# Interface mutations in a minibinder against SsrA-binding protein

The target is bacterial SsrA-binding protein, which works with tmRNA to rescue stalled ribosomes. The modelled site spans a short helix near its N-terminus, the neighbouring strands, and the C-terminal helix and tail. The binder is a 90-residue, three-helix miniprotein. Every structure and binding effect described here is a computational prediction, not a measurement.

Target sequence: MMERKVKVIAKNRKAFHDFIIVQTLECGIVLQGTEVKSLRNGKCSLQDAYAGFPDARNNELFIINLHIAPYEHGTIYNHEPKRNRKLLISQREAVKLRTAVSEKGLTLIPLSIYFSGRYVKVEIALVKAKKKYDKREDAKKKDAEKEIRKKFRL

Starting binder sequence: PPPPFTVAGGRAELLRYRAALRRIIAALEAAGGGDPARTEELKDQLFDMMIALNRIMSELKQQPQDDPAVRRTLRLAEELIEATDEVLFG

In silico complex, binder last:
Amino acid sequence: MMERKVKVIAKNRKAFHDFIIVQTLECGIVLQGTEVKSLRNGKCSLQDAYAGFPDARNNELFIINLHIAPYEHGTIYNHEPKRNRKLLISQREAVKLRTAVSEKGLTLIPLSIYFSGRYVKVEIALVKAKKKYDKREDAKKKDAEKEIRKKFRL
Amino acid sequence: PPPPFTVAGGRAELLRYRAALRRIIAALEAAGGGDPARTEELKDQLFDMMIALNRIMSELKQQPQDDPAVRRTLRLAEELIEATDEVLFG
């Protein structure tokens, strides 16, 4: 039995700095052939990308501002680099995420995009922003850092 | 399809990540900022760990919260997330 191969294409390295993660979900993504070829060359950026529901009439989830560079050897059939792309999730999950975004003030961001075997997957996260400066929070952070250093010899 | 999540399996994974975190911290201290390529490689491993830890935490939050094993394991996941975040951004 062949083990499923995972090859990471891009990561949103700042996500854990800016946000508190509420939940994560692995999604499929609908791509054009030239986009898959470009992703194999690592020509992708998650910077400023997010996920949402652009059509109020349905629960189709899209990743927005995902940049996939044009395929170098593409012809007239090359893709638009920042087109919206449909994310593949169950209808049940789509309803849950729409409710979280529209009613609870949460945001969907991509954490990473990768090959899983022959398919491209996106890990998205339901997140909320970390709070601005708070002197009481700074004191709690220092106490937490001290406890972490004890446990892990930081 | 991936195997079903279990609390015991999640705990075993968290203990492996704890050991990996300790090794990465030691490697970062040994590098001392004098090897930028090595430092970036180690931070990349910490980012991957954050994704994995948050996946385990999400699974644990779906388990019965009145089970002491669930509570202990969730606390471990939260502690590792905090520690990894401090190493990456502190």

Each step is compared with the parent sequence, meaning the best design up to that point.

## Binder positions across the three helices

Step 1. Should the binder carry E29W and F89H, its affinity for the target is predicted to fall. Helix 1 trades an acid for a bulky ring, and helix 3 receives a more polar ring. Neither this variant nor the starting design can be placed reliably on the target, so contacts offer no explanation.

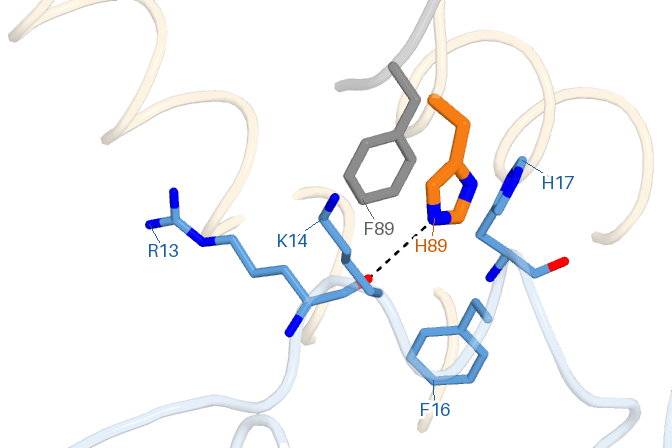
F89H is shown near target Arg13, Phe16 and His17, with the old side chain gray, the new one orange and target residues blue. Throughout, dashed lines are the polar contacts of just the one model drawn; the text goes by what most predictions agree on, which may be fewer bonds.

Step 2. The modelled interaction made by the I25K/R55Y variant loses strength against the parent sequence. Helix 1 gains a charge at a hydrophobic position, while helix 2 loses one. Placement remains uncertain, and the two effects cannot be separated.

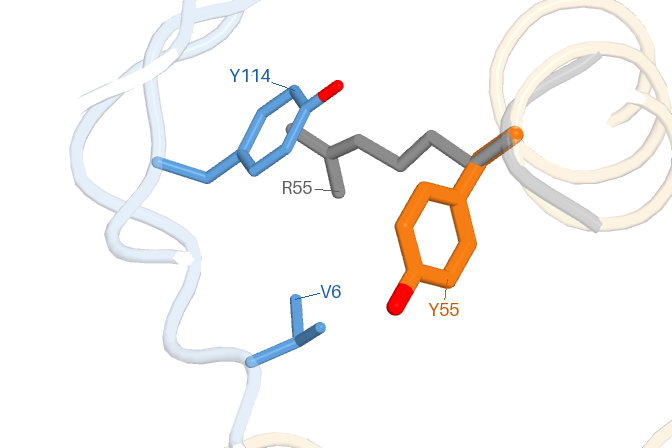
R55Y is shown near target Val6 and Tyr114, with the old binder laid onto the new pose.

Step 3. In terms of predicted binding, E79R is an improvement, and it is carried forward. The binder now adopts a well-defined pose, with Arg79 of helix 3 lying against target Phe152. Arginine suits an aromatic face, which may outweigh repulsion from nearby target Arg153.

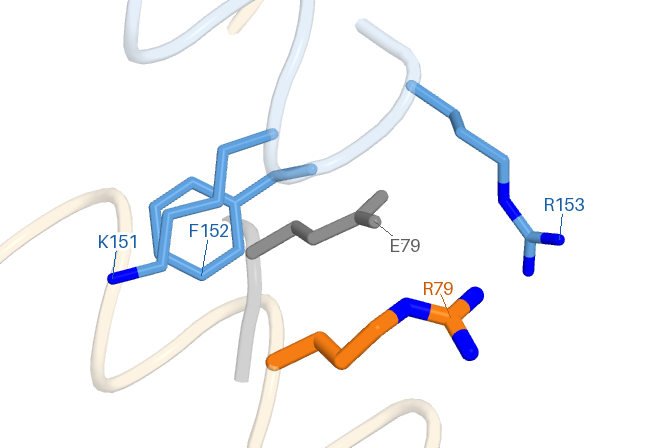
E79R is shown with target Lys151, Phe152 and Arg153.

## The target's C-terminal helix and tail

Step 4. With R22Y and A83S in place, the binder is expected to underperform the parent sequence. Binder Arg22 originally hydrogen-bonds to the backbone of target Arg153 and rests on Leu154, while binder Ala83 meets target Phe152. The variant has no dependable pose. Either losing the arginine or adding a hydroxyl to a nonpolar contact could be responsible.

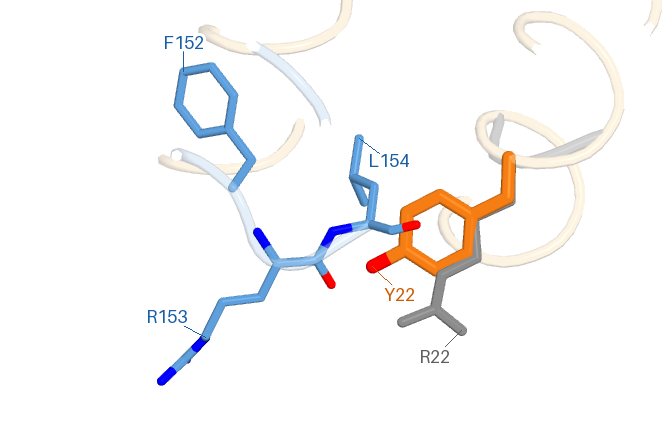
R22Y is shown near target Phe152, Arg153 and Leu154, with the variant laid onto the earlier pose.

Step 5. With R18T, computed affinity decreases. Binder Arg18 only grazes target Leu154, and threonine makes no lasting contact. Further along helix 1, Arg22 loses its bond to target Arg153, Ile25 leaves target Arg149, and Glu29 parts from the like-charged target Glu145. Arg18 may therefore help seat the helix.

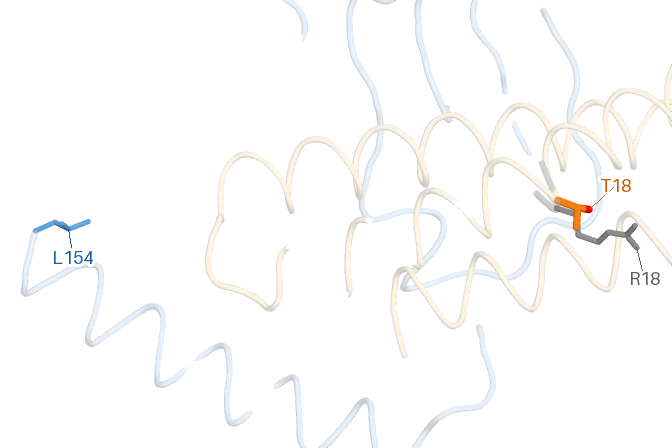
R18T is shown beside target Leu154.

Step 6. Should the binder carry E86D and V87A, its affinity is expected to drop. Both original helix 3 residues touch target Ile148, and Glu86 also forms a salt bridge with target Arg136. The variant cannot be placed with confidence. Shorter side chains may fail to reach these partners, although neither mutation is tested alone.

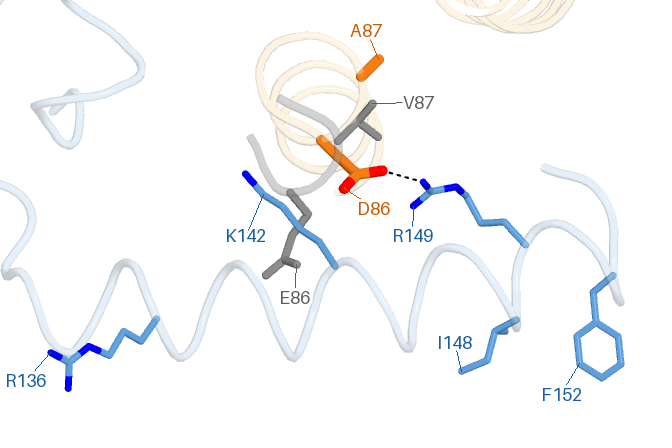
E86D and V87A are shown with target Arg136, Ile148 and Phe152.

## The target's strand at Thr24 and its terminal leucine

Step 7. The predicted interaction of the M57A/S58T variant gains strength over the parent sequence, and both helix 2 mutations are kept. Alanine gives up methionine's marginal contact with target Ile21 and Val22. Threonine preserves serine's hydrogen bond to the target Thr24 backbone but packs against Gln23 instead of Thr24. These small changes do not reveal which mutation helps.

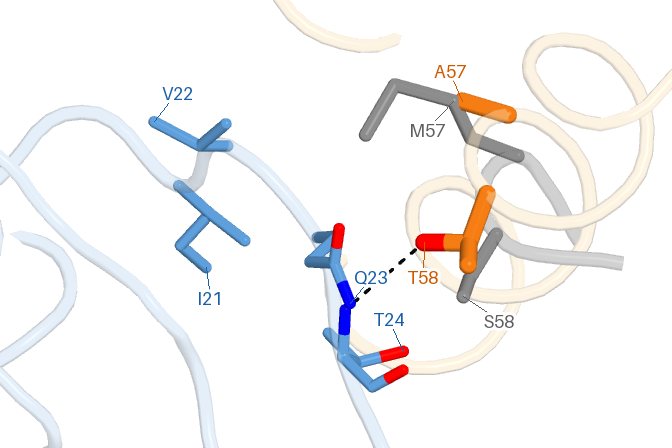
S58T and M57A are shown along target Ile21, Val22, Gln23 and Thr24.

Step 8. In terms of modelled binding, R22K is neither a gain nor a loss, so arginine stays. Lysine still rests on target Leu154 and adds a hydrogen bond to its backbone, while binder Arg79 is no longer close to target Arg153. Either long, basic side chain seems adequate here.

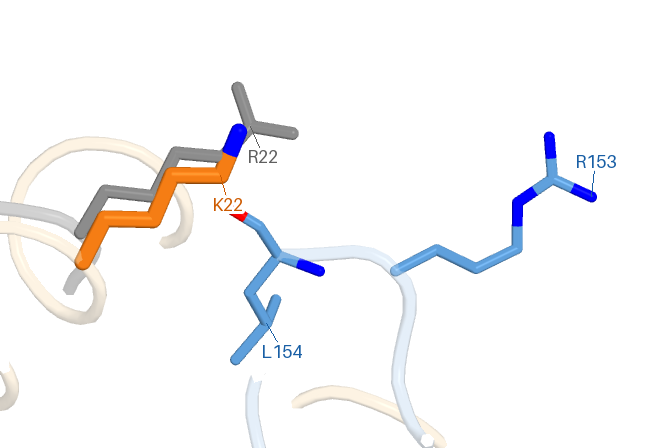
R22K is shown with target Arg153 and Leu154.

## The target surface around Lys11 and Phe16

Step 9. With I51A in place, the binder is predicted to fall far behind the parent sequence. Like isoleucine, alanine at this helix 2 position touches target Phe16, but the pose shifts. Binder Glu40 and Asp44 lose salt bridges to target Arg13 and Lys11, and binder Phe47 leaves target Phe16. New contacts from binder Asn54 and Asp85 apparently cannot compensate, suggesting that alanine is too small to hold the helix in position.

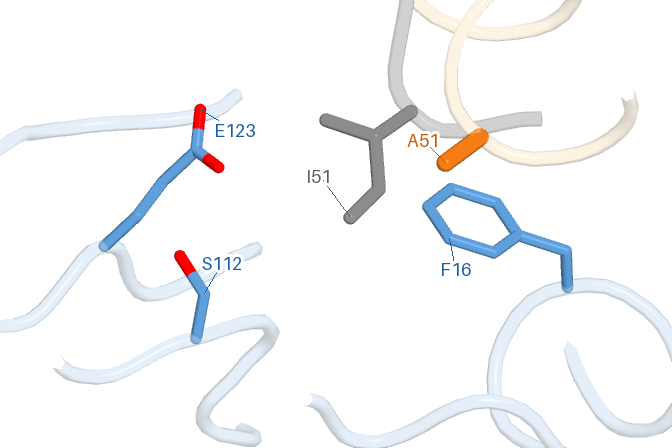
I51A is shown with target Phe16, Ser112 and Glu123.

Step 10. In the case of I51R, predicted affinity decreases sharply. Arginine keeps the contact with target Phe16 and forms a salt bridge with Glu123. However, the binder moves: its Leu21 and Arg22 leave target Leu154, and its Arg55 loses a hydrogen bond to target Tyr114. The new charge pair may come at the expense of the wider fit.

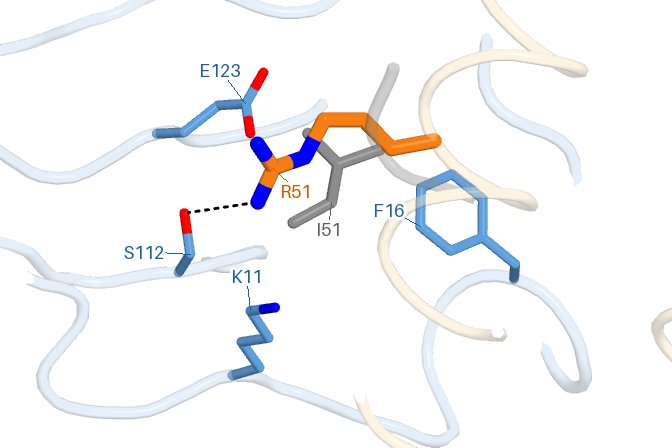
I51R is shown with target Lys11, Phe16 and Glu123.

Step 11. Should the binder carry I51F, its affinity is predicted to rise, and the mutation joins the parent sequence. Where isoleucine meets only target Phe16, the ring also reaches Lys11 and Leu111. This broader nonpolar contact seems to outweigh the loss of the binder's Glu40 and Asp44 salt bridges and its Phe47 contact with target Phe16. The same losses accompany I51A, so they alone cannot explain that result.

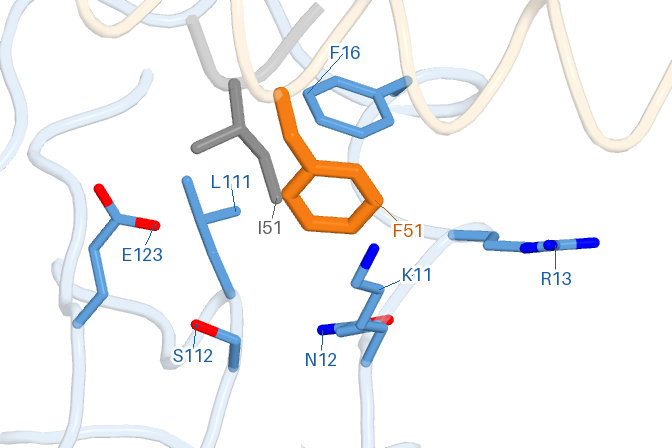
I51F is shown with target Lys11, Phe16 and Leu111.

Step 12. The computed interaction of the D48R variant is far weaker than that of the parent sequence. Binder Asp48, on helix 2, forms a salt bridge with target Lys11, whereas the variant has no reliable pose. Reversing the charge probably turns attraction to this basic patch into repulsion.

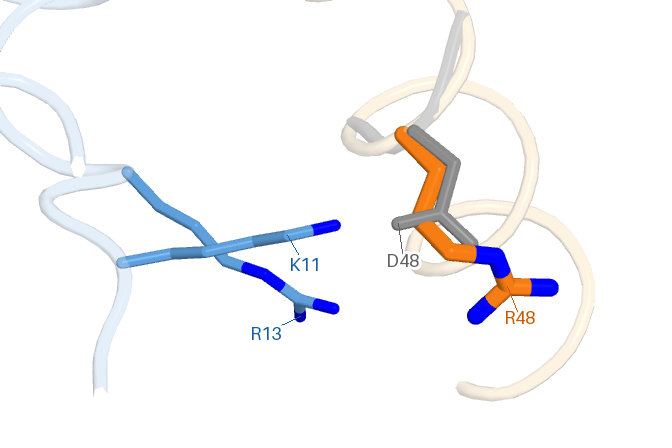
D48R is shown near target Lys11 and Arg13, with the variant laid onto the earlier pose.

Step 13. In terms of predicted binding, F51R with E82I is a large setback. Binder Arg51 retains target Phe16 and bonds to Ser112 and Glu123, but gives up Lys11 and Leu111. On helix 3, Ile82 loses glutamate's contact with target Phe152. The pose shifts, restoring a salt bridge to target Arg13 but breaking those from binder Glu29 and Arg55, along with the bond to target Thr24. Step 10 makes arginine a likely cause, though E82I may contribute.

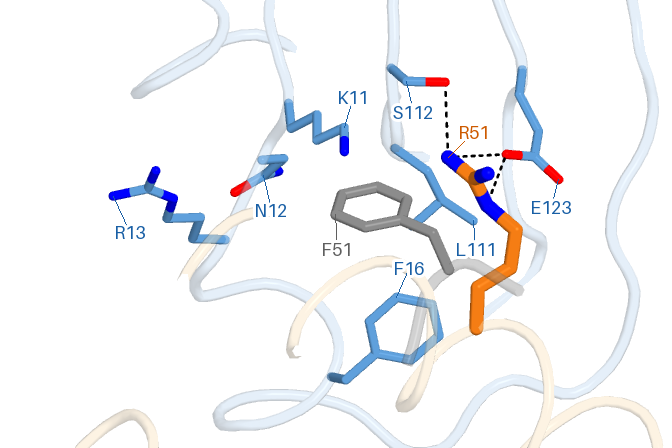
F51R is shown with target Phe16, Leu111, Ser112 and Glu123.

Step 14. With F51Y in place, the binder is expected to roughly match the parent sequence, which keeps phenylalanine. Tyrosine covers the same three target residues and adds hydrogen bonds to the backbones of Asn12 and Leu111. These bonds may only repay the cost of removing water from the hydroxyl.

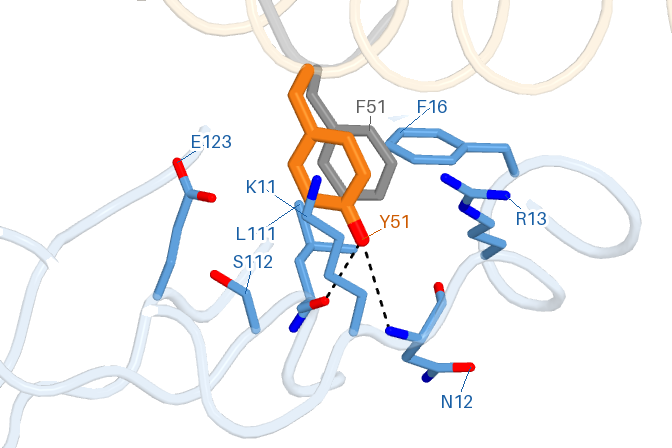
F51Y is shown with target Lys11, Asn12, Phe16 and Leu111.

## The ends of binder helices 2 and 3

Step 15. With T58S and E59K together, computed affinity increases, and both are retained. The restored Ser58 keeps the backbone hydrogen bond to target Thr24 and packs against that residue as well as Gln23. Binder Phe51 also gains contact with target Arg13. Neither glutamate nor lysine at binder position 59 touches the target consistently, so the contacts do not settle which mutation is responsible.

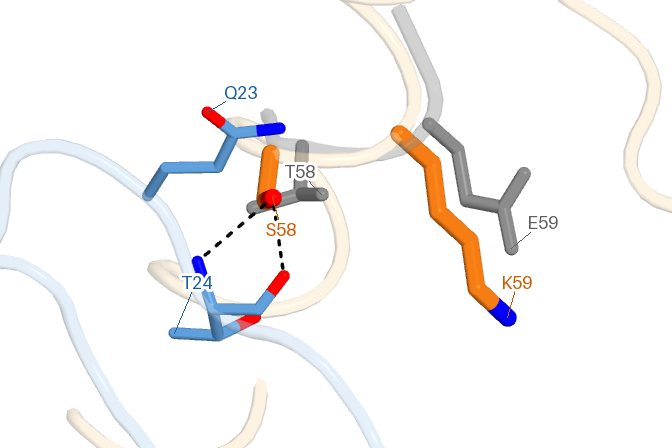
T58S and E59K are shown with target Gln23 and Thr24.

Step 16. Should the binder carry G90A, its predicted affinity holds about steady, and glycine remains. Either terminal residue merely brushes target Lys141. Binder Arg18 gains packing against target Leu154, without evident benefit.

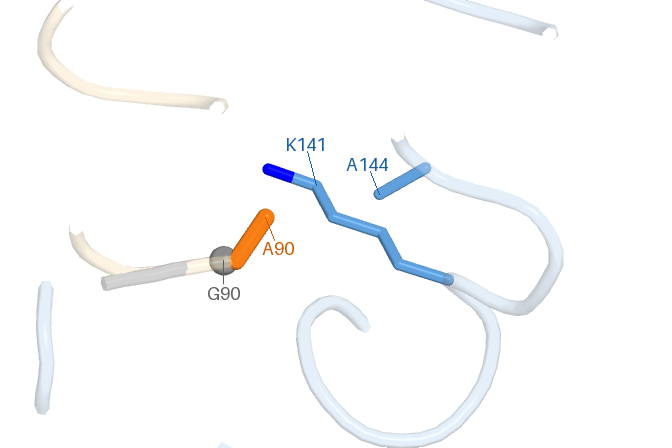
G90A is shown near target Lys141 and Ala144.

## The complete interface

The best design is that of step 15, which differs from the start by I51F, M57A, E59K and E79R. It is predicted to bind far better than the starting design, with a confidently modelled interface.

Final binder sequence: PPPPFTVAGGRAELLRYRAALRRIIAALEAAGGGDPARTEELKDQLFDMMFALNRIASKLKQQPQDDPAVRRTLRLAERLIEATDEVLFG

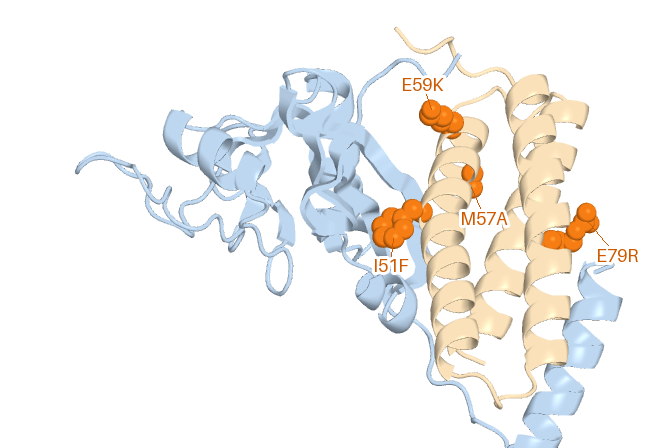
The final complex is shown with the target pale blue, the binder pale orange and side chains that differ from the start as orange spheres.

On binder helix 2, the predictions favor phenylalanine or tyrosine at position 51, covering target Lys11, Phe16 and Leu111, and an acid at position 48, facing target Lys11. In the final model, binder Asp44 and Arg55 add salt bridges to target Arg13 and Glu123. Serine or threonine at binder position 58 bonds to the target Thr24 backbone.

Against the target's C-terminal region, the predictions favor binder Arg79 on target Phe152, arginine or lysine at binder position 22 on target Leu154, and retention of binder Arg18. Binder Ala83, Glu86 and Val87 also seem worth keeping, though that evidence comes from paired mutations.

The predictions most strongly disfavor alanine or arginine at binder position 51 and charge reversal at position 48. They also suggest that an added hydrogen bond or salt bridge is worth little if it disturbs the fit elsewhere.